# Minibinder variants against ATP synthase subunit delta

The target was ATP synthase subunit delta from Pseudomonadota.

Target sequence: MAELKTVARPYAKAVFEVAREQGHIVEWADMLNVLASVTVEPKLKKALGNPAFSAEEKANALADVCAEVTTEQGKAFLLALAVNKRLSLLPAISELFLQFKLNFEKAVNVQFTSAFELTAEQTQALAASLAKKLDRTVNLTSETDASLIGGVVIRTGDLIIDGSVRGKLAKLAEAINS

Starting binder sequence: MKELFRNWRKVFNELKAKYEAEGKDNPDIRAILRVQAQLMLRLYKADAETSIQSEEERREFEEVVREFEELIELMQ

Computed backbone of the complex, before any changes:
């Protein structure tokens, strides 16, 4: 069981990242859950294991049974799994996708860049402070960039907060030229 | 590894055929196919990159990546 999750994890992560970028995490989670539950049905499981069926036939059969939830991207995903003989990974993929979804819903990734290297203690204290303020789990990564001259840059998602001297000069230049 | 590359080229060829048949003249279908191709490229990397054991396999891996990237560019 642990080995199946290890093989499935790259697929689940890749599909989660696509779903996150599209803003369709919930739709993908629901679709994967239904597809996974159907792969264990005795009739379909027997067909999925039968080498007489092509990859296309296996993928189409699963998509047809789950037509109410299966998107065009879902059909393409099923075909890719079928061609590579990995349809049996769908239950593990769905489970891992749900884990990624739950972690994402409770977590925010924060990239913190400063002119000086943070100690592990300073990084942990910063992450705890941000978690309290945001009421979220914070995954903090820190980097050192001497070009900042001073201050800090904080990135989370598409939001960039640049409190460095370099960032303040850039904002001034932008205001002058706008 | 050769079978893995062959299987992923099959996936690529089916996407390219759909683009040529339906996507060139229909921007809605083209957009759908572009998103599918981006997903397939990510899955290909996830499936193949950890299995590379030789420079020949590395070169073929990168060639398939470039083919996907070129197709995605055409789908803009």
């Amino acid at each position: 069981m642990a080995e199946l999750k290890t093989v499935a994890r790259p697929y689940a992560k890749a599909v989660f990242e696509v779903a996150r970028e599209q803003g369709h995490i919930v739709e993908w989670a629901d679709m994967l859950n239904v597809l996974a539950s159907v792969t264990v049905e005795p009739k379909l499981k027997k067909a999925l294991g039968n080498p007489a069926f092509s990859a296309e036939e296996k993928a189409n059969a699963l998509a047809d049974v789950c037509a109410e939830v299966t998107t065009e991207q879902g059909k393409a995903f099923l075909l890719a799994l079928a061609v590579n003989k990995r349809l049996s990974l769908l239950p593990a993929i769905s489970e891992l996708f749900l884990q990624f979804k739950l972690n994402f819903e409770k977590a925010v990734n924060v990239q913190f860049t400063s002119a000086f290297e943070l100690t592990a203690e300073q990084t942990q204290a910063l992450a705890a402070s941000l978690a309290k303020k945001l009421d979220r789990t914070v995954n903090l990564t820190s980097e050192t960039d001497a070009s900042l001259i001073g201050g800090v840059v904080i990135r989370t998602g598409d939001l960039i907060i640049d409190g460095s001297v370099r960032g303040k000069l850039a904002k001034l230049a932008e205001a002058i030229n706008s | 590894m050769k079978e893995l590359f062959r299987n992923w080229r099959k996936v690529f060829n089916e996407l390219k055929a759909k683009y040529e048949a339906e996507g060139k003249d229909n921007p809605d279908i083209r957009a759908i196919l572009r998103v599918q191709a981006q997903l397939m490229l990510r899955l290909y990397k996830a499936d193949a990159e950890t299995s590379i054991q030789s420079e020949e396999e590395r070169r073929e891996f990168e060639e398939v990546v470039r083919e996907f990237e070129e197709l995605i560019e055409l789908m803009q």

All structures and binding effects described here were predicted by computation, and none was measured in an experiment.

## Design 1: E14->Y

The mutation E14->Y, in the binder's first helix, greatly increased predicted affinity over the starting sequence. E14 had placed its negative charge near that of target E56. Tyrosine instead rested against target E56 and L79, so the gain probably came from replacing repulsion with nonpolar contact. Other contacts shifted too: binder I32 reached target E72 and binder L39 reached target Q73 and F77, while binder N7 lost a hydrogen bond to the backbone of target V83. This design became the baseline.

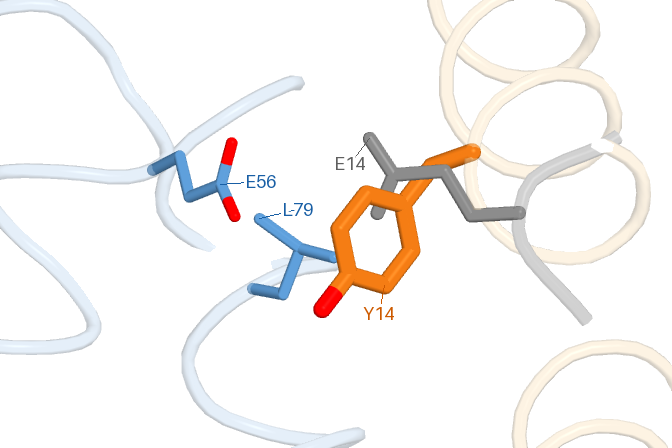
E14->Y beside target E56 and L79, with the old side chain in gray, the new one in orange and target residues in blue. Each close-up shows one of several predicted models, with close polar atoms joined by dashes; a bond that most other predictions lack is treated as absent in the text.

## Design 2: Y14->I

With Y14->I at the same position, the binder was more likely to bind, by the model. Isoleucine lay against target E56 and L79 just as tyrosine had, so the contacts alone did not explain the difference. A compact aliphatic side chain may simply have suited the target leucine better than a large ring. I14 was carried into the new baseline.

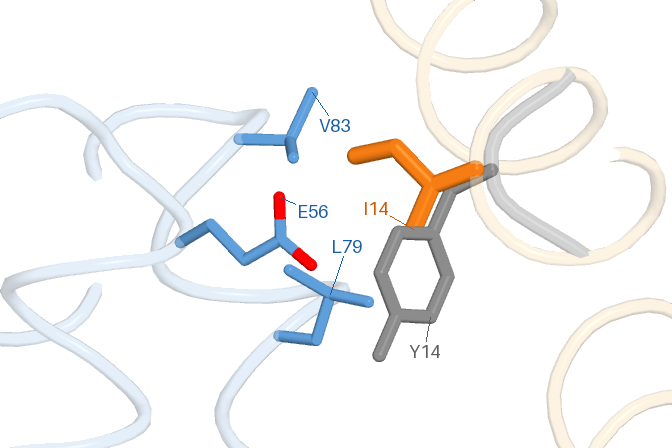
Y14->I with target E56, L79 and V83.

## Design 3: W8->S + A46->V

Combining W8->S in the first helix with A46->V in the second sharply decreased predicted affinity. In the baseline, W8 had covered target A80 and N84, and A46 had sat against target P10. The variant could not be placed reliably on the target, leaving its contacts unknown. Serine may have left a gap where the indole had been, or valine may have crowded the proline, but the two effects could not be separated. Neither mutation was kept.

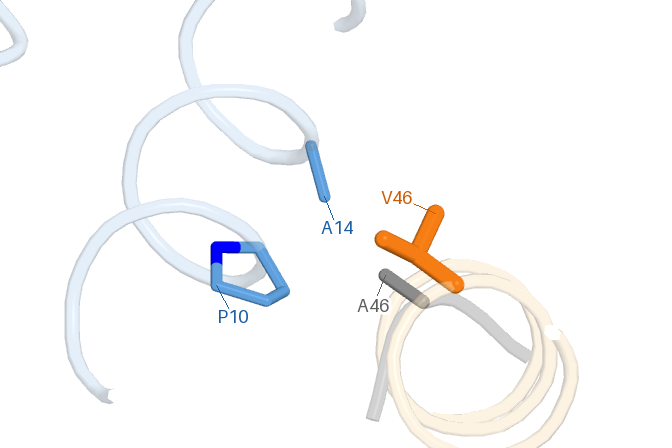
A46->V near target P10 and A14, with the variant superimposed on the baseline's pose.

## Design 4: W8->Y + M40->V

Predicted affinity was essentially unchanged by W8->Y + M40->V, which altered both helices. Y8 retained contact with target N84 but not A80. M40 had reached target A76 and L79, whereas the shorter valine only grazed A76. Meanwhile, binder N7 formed a hydrogen bond to target N84 and binder V11 met target L79, which may have offset the losses. The baseline remained design 2.

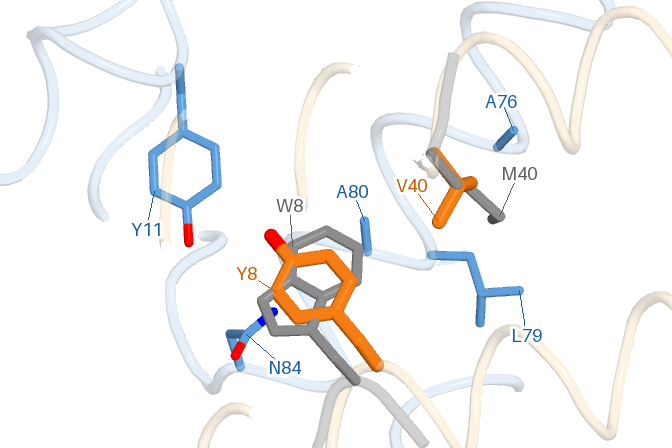
W8->Y + M40->V with target Y11, A76, L79, A80 and N84.

## Design 5: I14->R

The first-helix mutation I14->R made the binder much less likely to bind, by the model. Like isoleucine, arginine touched target L79, and it formed a salt bridge with target E56, although binder M40 lost its own contact with that leucine. An exposed salt bridge often repays little of the cost of stripping water from its charges. Since both glutamate and arginine did worse than tyrosine and isoleucine, this site seemed to prefer an uncharged, largely nonpolar residue. I14 stayed.

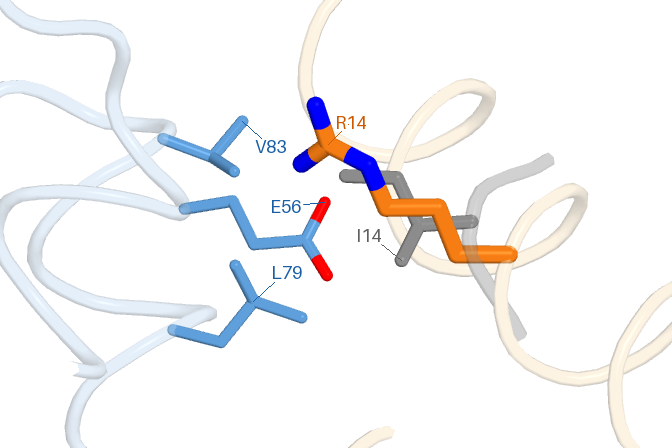
I14->R with target E56, L79 and V83.

## Design 6: R42->W

A large decrease in predicted affinity followed R42->W in the second helix. Arginine had served a double purpose, leaning on target V18 while forming a salt bridge with target E21. Tryptophan lay against target V18 and E17 but could not pair with a carboxylate. This acidic stretch of the target probably favored a positive charge over added hydrophobic bulk, and R42 was retained.

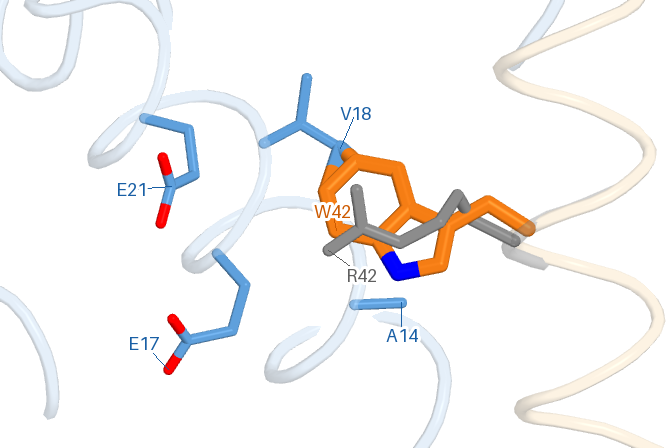
R42->W with target A14, E17, V18 and E21.

## Design 7: V11->F

After V11->F in the first helix, the model rated the binder far less likely to bind. Valine had nestled against target V83, but no dependable arrangement of the complex emerged with phenylalanine. A plausible inference was that the ring needed more room than the closely apposed helices allowed. The mutation was dropped.

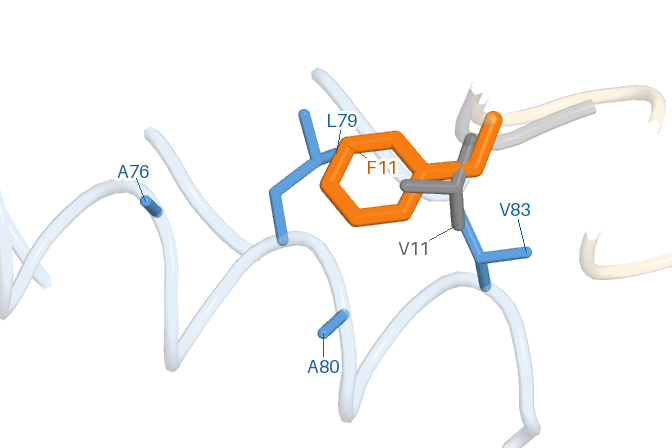
V11->F with target A76, L79, A80 and V83.

## Design 8: L43->R

L43->R, in the second helix, decreased predicted affinity steeply. Leucine had rested on the ring of target F77, and the arginine variant's placement was too uncertain for contacts to be assigned. Burying a long, charged side chain against a nonpolar surface is usually costly, which may account for the result. The baseline kept L43.

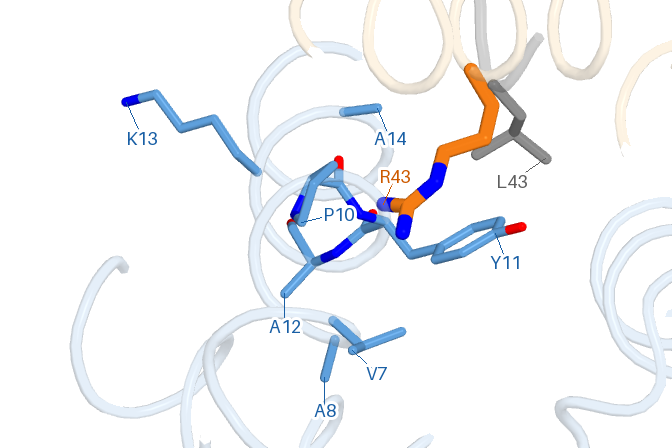
L43->R superimposed on the baseline's pose, near target residues including P10, Y11 and A14.

## Design 9: K18->Y

With K18->Y in the first helix, the binder was about as likely to bind as the baseline, by the model. Lysine had made only marginal contact with target E56, and tyrosine formed a hydrogen bond to it. Such a bond at the edge of an interface competes with water, so it probably added little. The mutation was not carried forward.

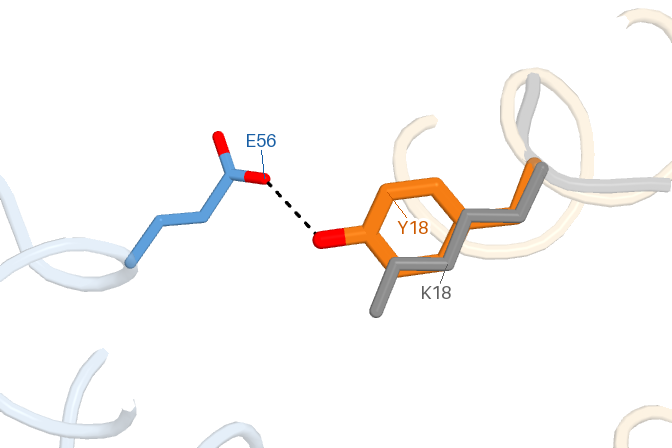
K18->Y with target E56.

## Design 10: M40->V + S51->K

Together, the second-helix mutations M40->V + S51->K increased predicted affinity. Valine gave up methionine's packing against target A76 and L79, keeping just a light touch on A76. S51 had had no consistent partner, and lysine brought a positive charge near target R86, which would ordinarily be unfavorable.

Binder W8 did gain contact with target Y11, but the contacts at the mutated sites did not explain the improvement. M40->V had also appeared in design 4, again with a companion, so neither mutation could be credited alone. Both entered the new baseline.

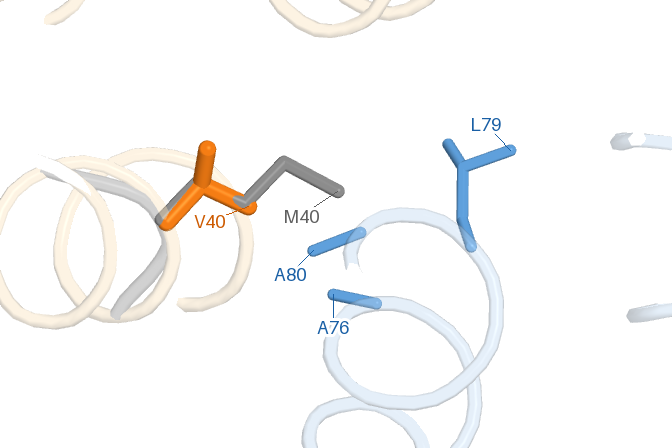
M40->V with target A76, L79 and A80.

## Design 11: L43->F

The model judged L43->F, in the second helix, much less likely to bind than the new baseline. Phenylalanine preserved leucine's contact with target F77 and also reached target A14 and V15, so the wider contact was a poor guide to the outcome. Taken with the arginine variant, the result suggested a nonpolar site with little room for anything larger than leucine. L43 was again retained.

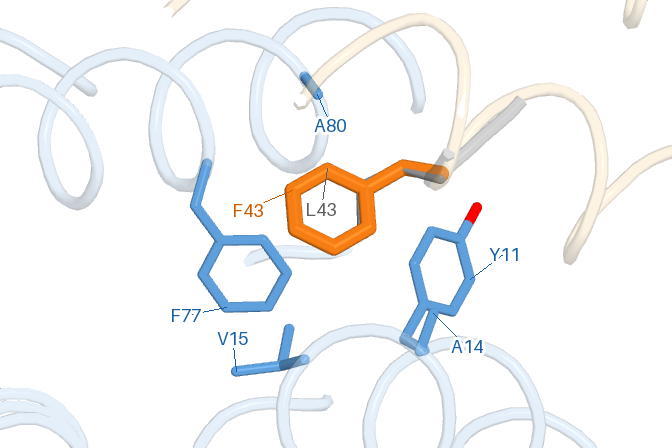
L43->F with target Y11, A14, V15, F77 and A80.

## Design 12: E3->Q + W8->V

E3->Q + W8->V, both in the first helix, caused a large decrease in predicted affinity. E3 had only brushed target K85, whereas W8 had spanned target Y11, A80 and N84. Neither replacement held a persistent contact. Binder N7 gained hydrogen bonds to target N84 and the backbone of V83, but losses elsewhere included the salt bridge that binder K18 made with target E56 in this baseline. Removal of the large ring was the likelier cause, in keeping with design 3, although neither design isolated it. Both mutations were discarded.

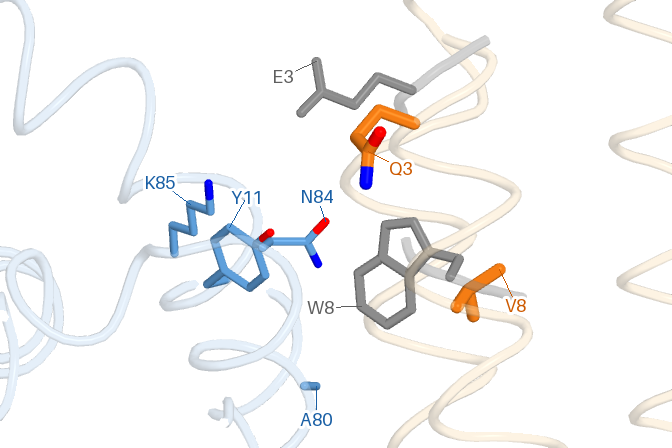
E3->Q + W8->V with target Y11, A80, N84 and K85.

## Design 13: N7->S

The first-helix mutation N7->S left predicted affinity about where it was. Asparagine had only skimmed target V83 and N84, and serine did the same. Exchanging small polar residues at so loosely engaged a position apparently mattered little, and the baseline was unchanged.

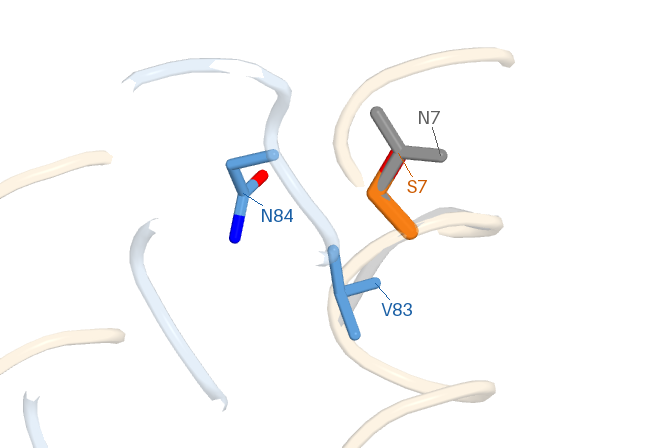
N7->S with target V83 and N84.

## Design 14: V40->W

Placing V40->W in the second helix made the binder less likely to bind, by the model. Where valine had scarcely reached target A76, tryptophan hydrogen-bonded to its backbone and pressed against target A76 and L79. However, binder W8 lost contact with target Y11, and binder Q36 and L39 lost their packing against target E72 and V18, respectively. The bulky ring seemed to win local contact by disturbing the surrounding fit. V40 stayed.

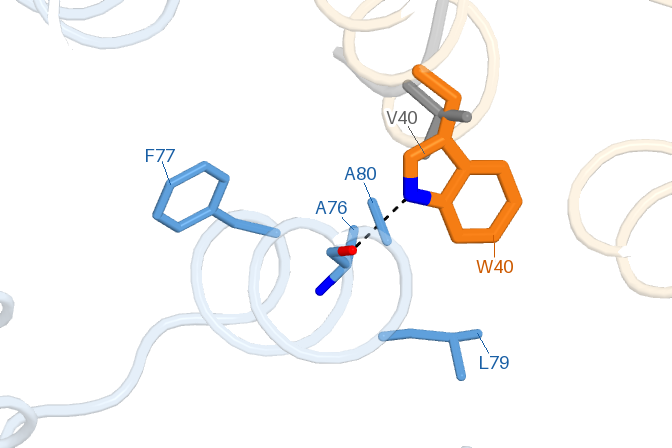
V40->W with target A76, F77, L79 and A80.

## Design 15: V35->A

V35->A, in the second helix, produced no appreciable change in predicted affinity. Alanine kept valine's contact with target Q73 and added a hydrogen bond to it through the binder's backbone. Binder I14 gained contact with target E56 and binder L43 with target Y11, while binder K18 lost its salt bridge. The extra methyl groups of valine appeared dispensable, but the mutation offered no advantage and was not adopted.

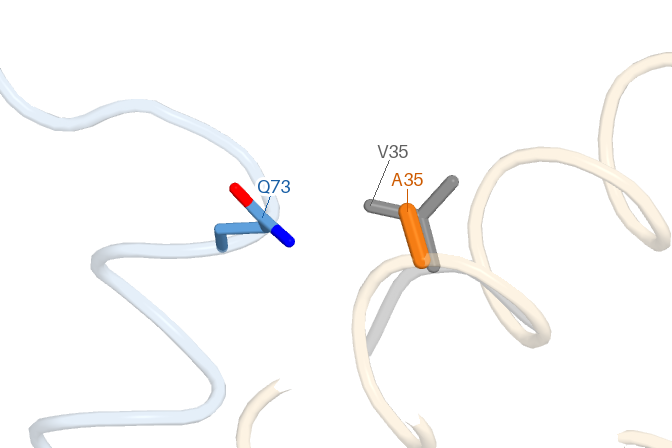
V35->A with target Q73.

## The final design and what the target favored

Design 10 was the best overall, with predicted affinity far above that of the start and a confidently modelled interface. It differed from the starting binder by E14->I + M40->V + S51->K.

Final binder sequence: MKELFRNWRKVFNILKAKYEAEGKDNPDIRAILRVQAQLVLRLYKADAETKIQSEEERREFEEVVREFEELIELMQ

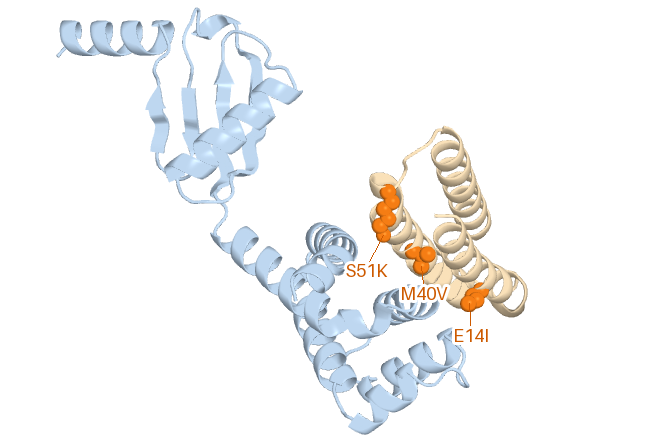
The whole final complex, with the target in pale blue, the binder in pale orange and side chains that differ from the start as orange spheres.

The predictions favored a closely fitted nonpolar core. On the binder's first helix, this meant a large aromatic residue at position 8 against target Y11, A80 and N84, a small hydrophobic one at 11 against target V83, and an uncharged one at 14 against target L79, with isoleucine the best of those tried. On the second helix, leucine at 43 suited target F77. Binder L39, which was never varied, lay among target V18, W28, Q73 and F77.

Polar contacts bordered this core. The predictions favored arginine at binder position 42, opposite target E17 and E21. Binder Q36 hydrogen-bonded to the backbone of target E72, and binder D47 engaged target Y11 and R86, although neither was tested by mutation. Binder positions 7, 18 and 35 tolerated the substitutions tried.

The changes to avoid in the binder, by the model, were a charge of either sign at 14, loss of the positive charge at 42, larger side chains at 11 or 43, tryptophan at 40 and, probably, a small residue at 8.